# Side-chain choices in a minibinder against a CZB domain

The target is a CZB domain-containing protein from Rhodocyclales.

Target sequence: MKVVEEGYSETPVATIKANDQCAFGRWLKNDFPHAAKQGADYRRIDELHRKFHQCAGSIAELACAGKPDQARAELGSNGCYHRASTELVGALAAWKRQLS

Starting binder: MKKLIRFRVPITRDEEEVGIMKEIFSELFDGEVEYDDEDGTLIIDVPDDMDPKLVRAVIADLVETLYEIMKVIKKNGR

Here is the predicted structure of the unmutated complex.
Amino acid sequence: MKVVEEGYSETPVATIKANDQCAFGRWLKNDFPHAAKQGADYRRIDELHRKFHQCAGSIAELACAGKPDQARAELGSNGCYHRASTELVGALAAWKRQLS
Amino acid sequence: MKKLIRFRVPITRDEEEVGIMKEIFSELFDGEVEYDDEDGTLIIDVPDDMDPKLVRAVIADLVETLYEIMKVIKKNGR
Repeated sequence: MKVVEEGYSETPVATIKANDQCAFGRWLKNDFPHAAKQGADYRRIDELHRKFHQCAGSIAELACAGKPDQARAELGSNGCYHRASTELVGALAAWKRQLS
Repeated sequence: MKKLIRFRVPITRDEEEVGIMKEIFSELFDGEVEYDDEDGTLIIDVPDDMDPKLVRAVIADLVETLYEIMKVIKKNGR
């Protein structure tokens, strides 16, 4: 049995960037059709999900660097948080459309 | 008219978080998003176009991620 103990890091940045511990990361692992995991749609969706968490982490880094106004700007409609979310959902919708 | 599926999502009663979530989810799902202040829940009506389990996972990821970001912002930028 492998036991991996999460360190005592209290930096939320590492937690925010972790894209395999979130609900969608678990859905990708457990519920995305296994046969389709070799396809371009899976790779794009996985890439966009990683991009989303990288954006979220960069926002947290801005806040940690004493730049909360810049962090809040990235959460707005013209920031990376909105853009990355839209790209991910758009890729999921495109994938779903091809299955019809 | 397509059938809608209603998702109820518990979130913090932070007005800033609620505002951000309402804006994002209405854009993502082309719909109105309401906040039930009594229960502290977002109510999101989503067209029945996608697997509900997938939709719930996306919603949860966005909500949980924003919650953690806002904690950092408030800790460092009150």

All structures and binding changes here are computed predictions, not laboratory measurements.

## 1. L54Q+A57S+I73R

Q: Binder L54 and A57 touch target F24 and W27, while binder I73 meets target A63, A71 and R72. Would you expect L54Q+A57S+I73R to destabilise the complex?

A: Yes, the predicted loss is large, and the starting design remains the parent. No reliable binding arrangement emerges, possibly because polar side chains replace hydrophobic ones at both ends of the binder's second helix.

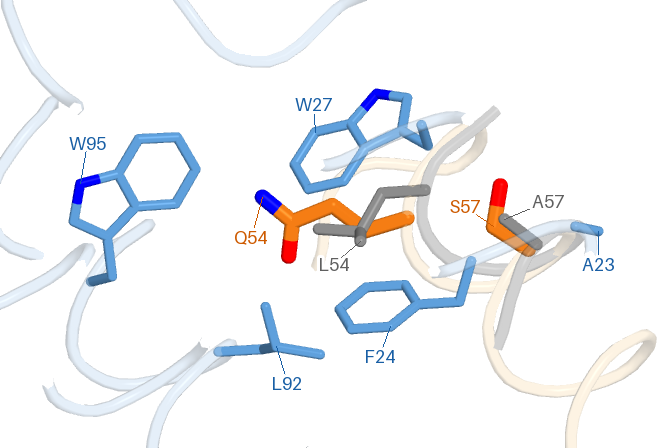
L54Q and A57S near target F24, W27 and L92, with old side chains gray, new ones orange and target residues blue. Each close-up shows one of several predicted models, with close polar atoms joined by dashes; only those that persist from model to model count as bonds in the text.

## 2. L54M+V58L+L62H+K75R

Q: Binder L54 and V58 share target F24, binder L62 contacts target F52 and Y81, and binder K75 has no lasting partner. Is the effect of L54M+V58L+L62H+K75R on affinity positive, negative or null?

A: Positive, as modelled, and this variant becomes the parent. Binder H62 keeps the old partners and adds a hydrogen bond to target S85. Binder M54 leaves target F24 to binder L58 but retains target W27 and L92. The new bond may help, though no substitution is isolated.

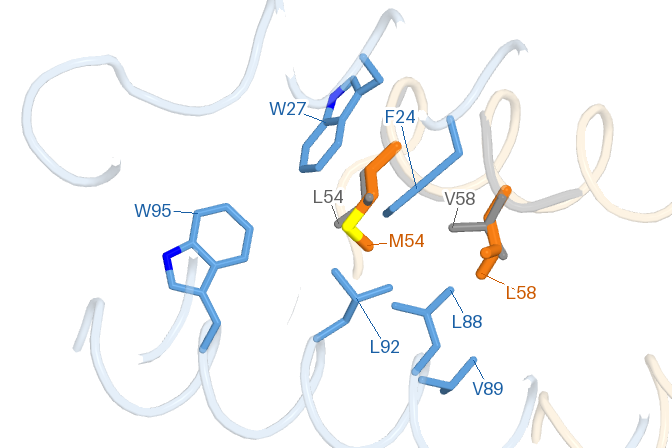
L54M and V58L near target F24, W27 and L92.

## 3. E16G+K53T+V72P+R75K

Q: Binder E16 and K53 form salt bridges with target R72 and D31. Binder V72 touches target A60 and A63, and binder R75 grazes target S9. Gain, loss or no change from E16G+K53T+V72P+R75K?

A: A predicted loss, so the parent stays. Those salt bridges vanish, although binder K75 pairs with target E10. Glycine and proline may also weaken the helices.

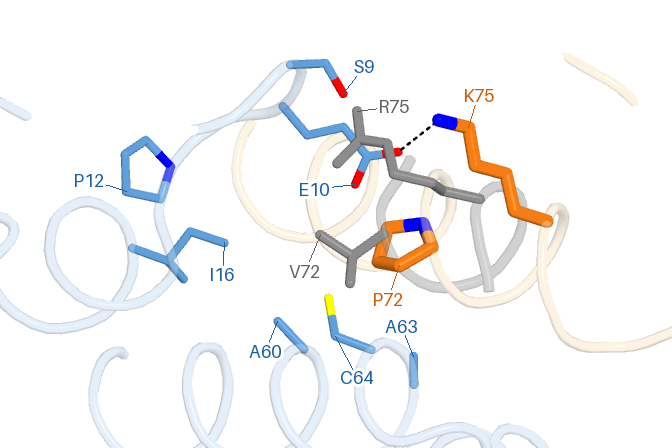
V72P and R75K near target E10, A63 and C64.

## 4. E16Q+D61R+H62Y+I73L

Q: Binder D61 hydrogen-bonds to target H49 and H53, and binder H62 to target Y81 and S85. Binder E16 and I73 contact target R72. Is it true, as my colleague thinks, that E16Q+D61R+H62Y+I73L binds more poorly than the parent?

A: Yes, predicted binding is far poorer, and the variant is dropped. Its placement is too uncertain to assign contacts. A long, positive arginine plausibly cannot replace aspartate beside the target histidines.

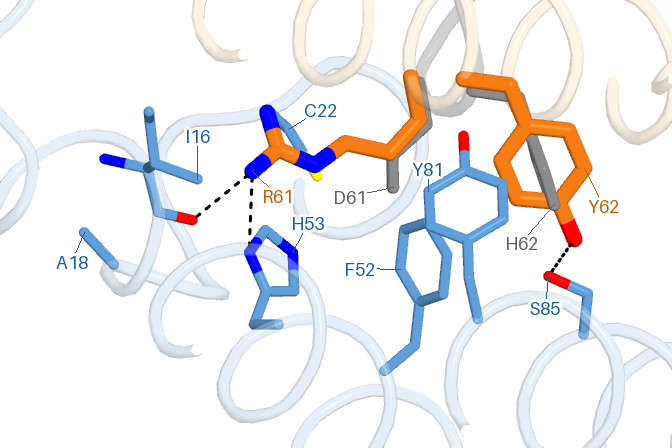
D61R and H62Y near target F52, H53 and Y81.

## 5. D51H+E64I+E68Q+R75K

Q: Binder E68 rests on target I16, while binder D51, E64 and R75 skim target W27, A23 and S9, respectively. Is D51H+E64I+E68Q+R75K worth synthesizing for tighter binding?

A: No, it is predicted to bind worse. Binder H51 reaches target W95 and K96, and binder Q68 adds target T11, but binder A57 loses target W27. These contacts offer no clear explanation.

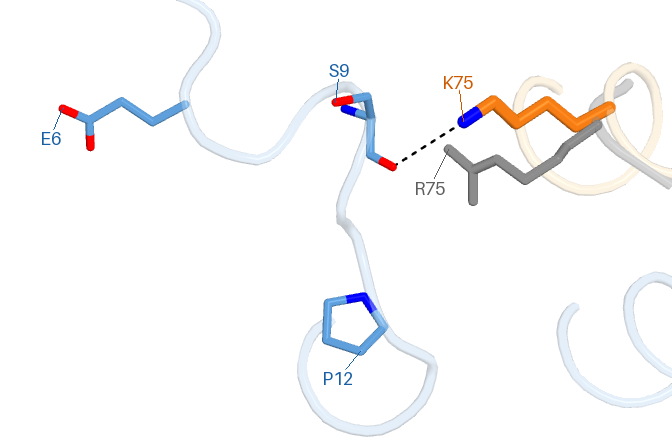
R75K near target E6, S9 and P12.

## 6. E23Y+I73Y

Q: Binder E23 brushes target H82, and binder I73 sits against target A63, A71 and R72. Does E23Y+I73Y improve on the parent?

A: No, computed binding declines. Both tyrosines find contacts, but binder I24 loses target H82 and S85, and binder E27 loses its hydrogen bond to target H82. The bulky rings may displace the first helix.

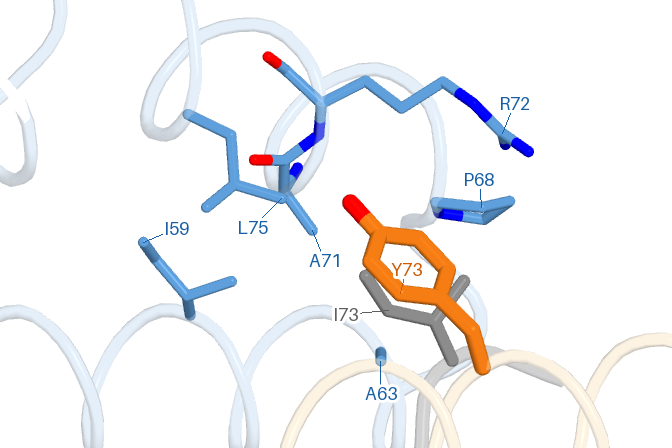
I73Y near target A63, P68 and R72.

## 7. E27L+L66Y

Q: Binder E27 hydrogen-bonds to target H82, and binder L66 touches target L75. Would you expect E27L+L66Y to destabilise the complex?

A: Yes, it is predicted to be less stable. Binder Y66 keeps target L75, but binder M54 loses target L92. Leucine's side chain cannot make glutamate's hydrogen bond, which may contribute.

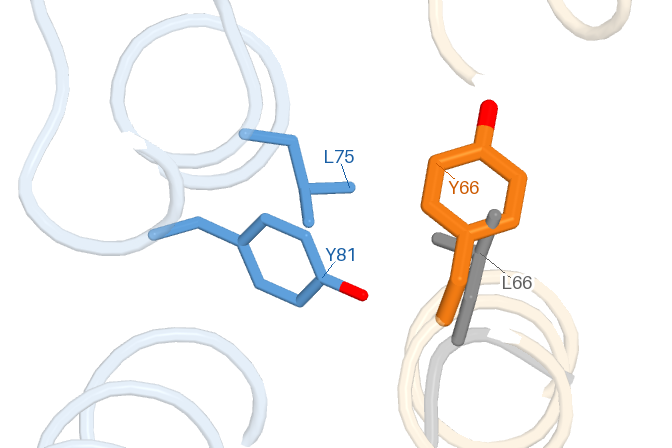
L66Y near target L75 and Y81.

## 8. E16D+A57S+I69T+I73Y

Q: Binder A57 touches target A23, F24 and W27, and binder I69 covers target A56, I59 and L75. Binder E16 and I73 share target R72. Is the effect of E16D+A57S+I69T+I73Y positive, negative or null?

A: Negative, by prediction. Binder D16 preserves the salt bridge and binder Y73 reaches target P68, but binder S57 and T69 keep only target A23 and I59, respectively. Reduced hydrophobic packing is a likely cost.

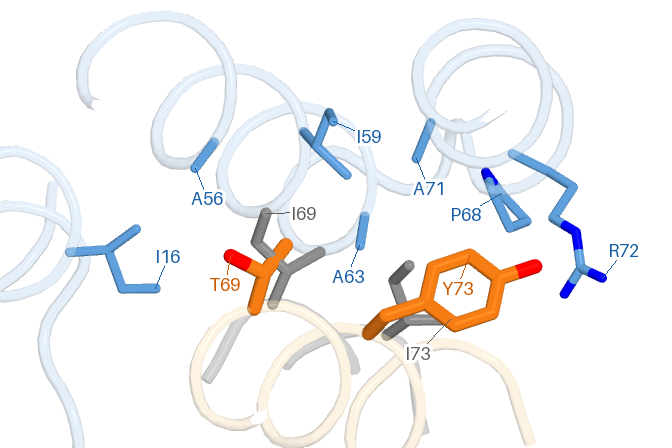
I73Y and I69T near target I59, A63 and P68.

## 9. K53R+A60P

Q: Binder K53 forms a salt bridge with target D31, and binder A60 grazes target A23. Gain, loss or no change from K53R+A60P?

A: A modelled loss. Arginine keeps the charge but not the salt bridge, and binder A57 loses target A23. Proline, which lacks a backbone hydrogen-bond donor, may distort the helix.

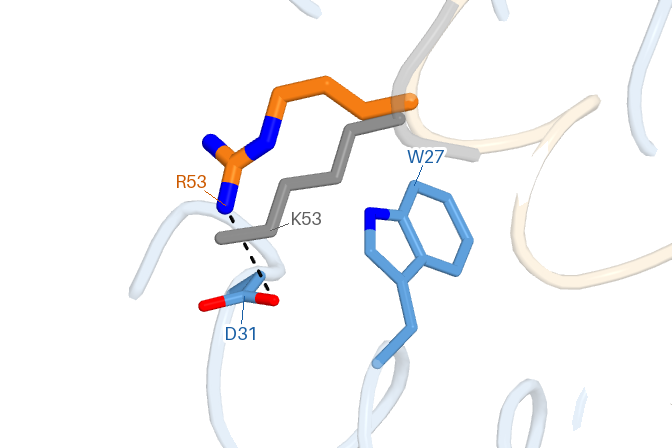
K53R near target W27 and D31.

## 10. I20L+E23H+M54E+T65M

Q: Binder M54 lies on target W27 and L92. Binder I20 and T65 meet target L75 and F52, and binder E23 skims target H82. Is my colleague right to expect weaker binding from I20L+E23H+M54E+T65M?

A: Yes, predicted binding is much weaker. Binder M65 adds target I16 and H53, but binder E54 loses target L92, and binder K53 loses its salt bridge. A negative charge probably suits this hydrophobic patch poorly.

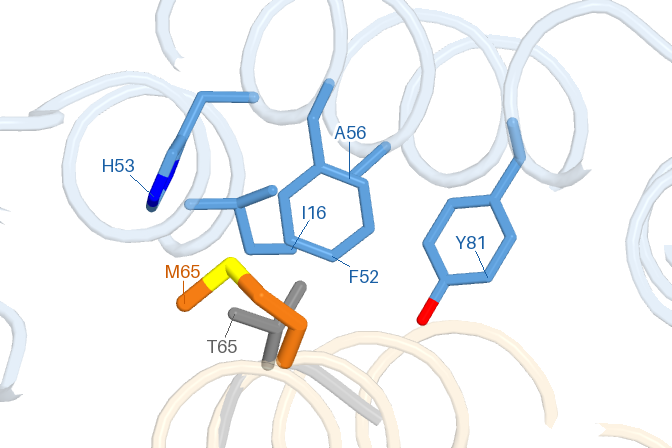
T65M near target I16, F52 and H53.

## 11. M21R+L58F+E68D

Q: Binder M21, L58 and E68 touch target Y81, F24 and I16, respectively. Is M21R+L58F+E68D worth making for tighter binding?

A: Probably not, as computed binding is about the same, and the parent stays. Binder F58 adds target L88 and V89, while target Y81 loses binder residue 21 and its backbone hydrogen bond with binder H62. Gains and losses may cancel.

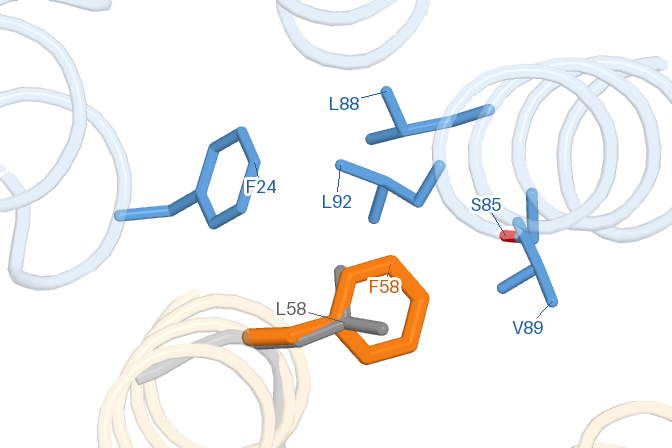
L58F near target F24, L88 and V89.

## 12. D51I+I69V+R75K

Q: Binder I69 covers target A56, I59 and L75, while binder D51 and R75 brush target W27 and S9. Does D51I+I69V+R75K improve binding?

A: No, predicted binding is on a par, so the parent is kept. Binder V69 retains isoleucine's partners, suggesting that a smaller hydrophobic residue fits. Binder I51 reaches target W95 and K96, and binder K75 pairs with target E10, without evident net benefit.

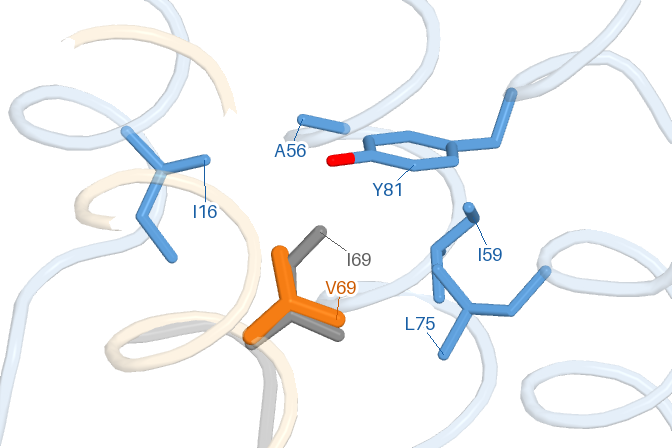
I69V near target A56, I59 and L75.

## 13. D51Q+T65G

Q: Binder D51 grazes target W27, and binder T65 rests on target F52. Would you expect D51Q+T65G to destabilise the complex?

A: Yes, modelled stability falls. Binder Q51 keeps the faint contact, but binder G65 loses target F52. Glycine probably leaves a gap and loosens the helix.

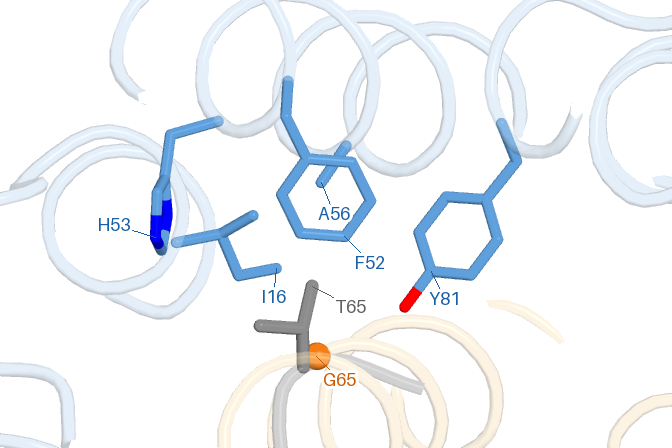
T65G near target F52 and Y81.

## 14. K71R+V72Y+N76R

Q: Binder V72 touches target A60 and A63, binder N76 touches target A63 and C64, and binder K71 has no regular partner. Is the effect of K71R+V72Y+N76R positive, negative or null?

A: Positive in the prediction, making this the new parent. Binder Y72 spreads across target E10, T11, V13, I16, A60 and C64, hydrogen-bonding to the T11 backbone. Binder R76 forms a salt bridge with target E10. Broader packing and complementary charge may both contribute.

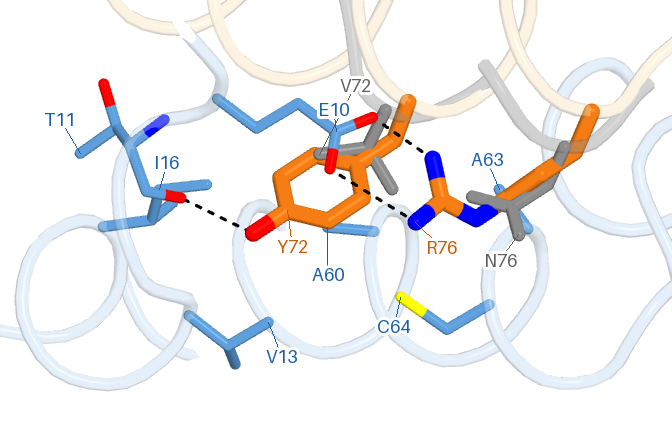
V72Y and N76R near target E10, T11 and C64.

## 15. E16G+I20M

Q: Binder E16 pairs with target R72, and binder I20 touches target L75. Gain, loss or no change from E16G+I20M?

A: A computed loss. The salt bridge disappears, and binder M20 only skims target L75. Both variants containing E16G fare worse, suggesting that the charge pair or helix stability matters.

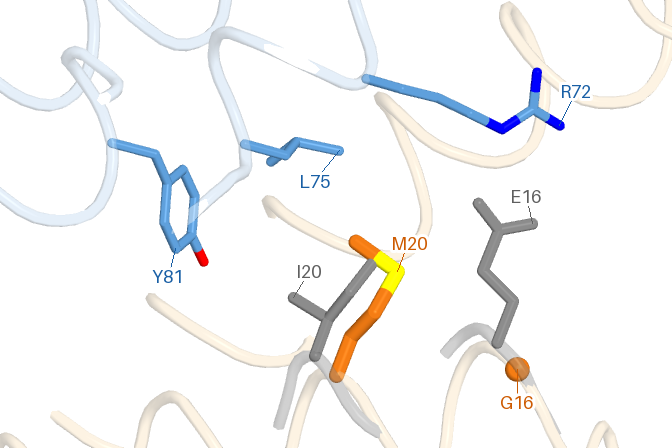
I20M and E16G near target R72 and L75.

## 16. I20M+L28N

Q: Binder I20 meets target L75, and binder L28 meets target S85 and V89. My colleague expects I20M+L28N to weaken binding. Do you agree?

A: No, predicted binding is comparable, and the parent stays. Binder N28 hydrogen-bonds to target S85 and keeps target V89, while binder M20 holds target L75. Methionine seems tolerated, which points toward E16G as the previous variant's liability.

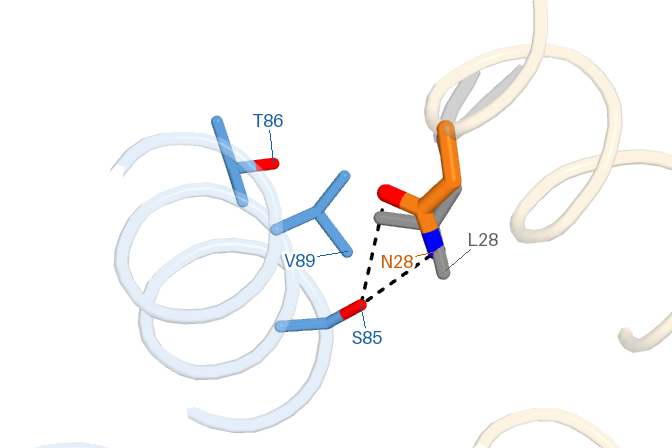
L28N near target S85 and V89.

## 17. T12A+G77S

Q: In the binder's loops, T12 has no lasting target contact and G77 brushes target P68. Is T12A+G77S worth synthesizing for tighter binding?

A: Likely yes: predicted binding improves, and it becomes the parent. Binder S77 hydrogen-bonds to target R72, while binder A12 stays out of contact. Elsewhere, binder E68 gains a hydrogen bond to target T11, and binder R75 a salt bridge with target E10. Serine may steady this end of the binder, though neither substitution is tested alone.

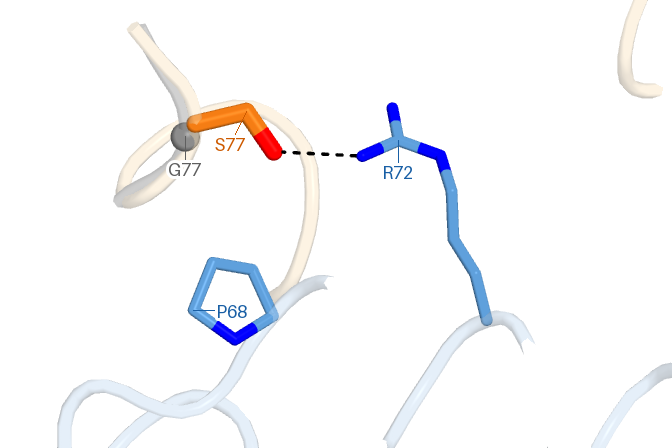
G77S near target P68 and R72.

## 18. E64L+I69T+I73F

Q: Binder E64 grazes target A23, binder I69 covers target A56, I59 and L75, and binder I73 touches target A71 and R72. Does E64L+I69T+I73F improve on the parent?

A: No, modelled binding declines sharply. Binder F73 gains target I59, A63 and L75, but binder T69 loses target L75 and binder L64 makes no lasting contact. A polar threonine and a bulky ring may fit this hydrophobic patch poorly.

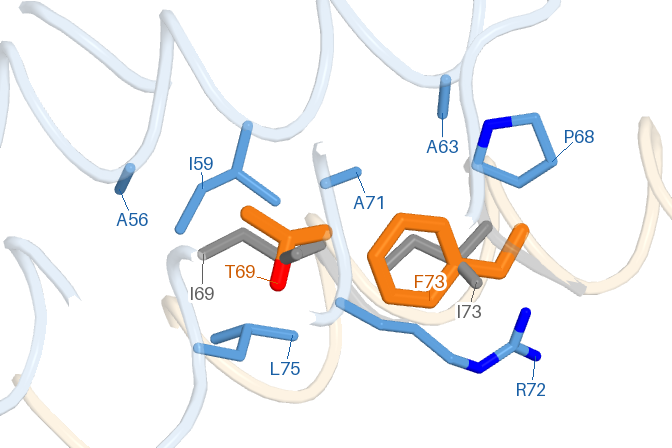
I73F and I69T near target I59, A63 and L75.

## What this target wants

The best design is variant 17, predicted to bind far better than the start. It carries T12A+L54M+V58L+L62H+K71R+V72Y+K75R+N76R+G77S.

Final binder: MKKLIRFRVPIARDEEEVGIMKEIFSELFDGEVEYDDEDGTLIIDVPDDMDPKMVRALIADHVETLYEIMRYIKRRSR

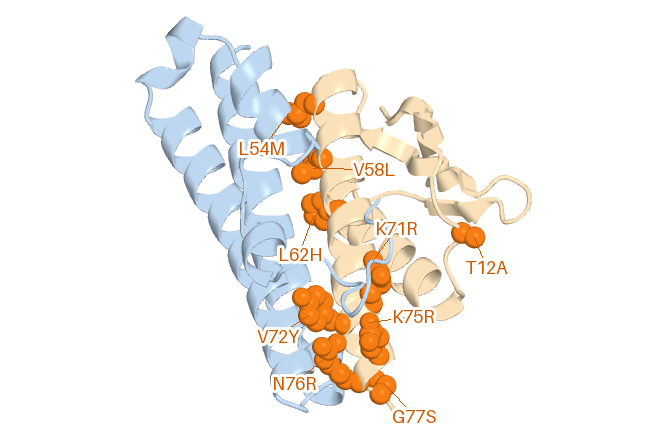
The final complex, with the target pale blue, the binder pale orange and substituted side chains as orange spheres.

The binder's second helix carries most of the interface. The predictions favor nonpolar side chains at binder positions 54, 57 and 58, against target F24, W27 and L92. They also favor isoleucine or valine at binder 69, against target A56, I59 and L75. Between these patches, binder D61 and H62 supply hydrogen bonds, and binder T65 covers target F52.

Near the binder's C-terminus, the favored combination includes tyrosine at 72, arginines facing target E10, and serine at 77 bonding to target R72. The salt bridges from binder E16 and K53 also appear worth keeping.

The predictions discourage glycine or proline within the binder's helices, polar replacements at 54, 57 and 69, charge reversal at 61, and aromatic rings at 73. Each of these is tested only alongside other substitutions, so the individual preferences remain inferences.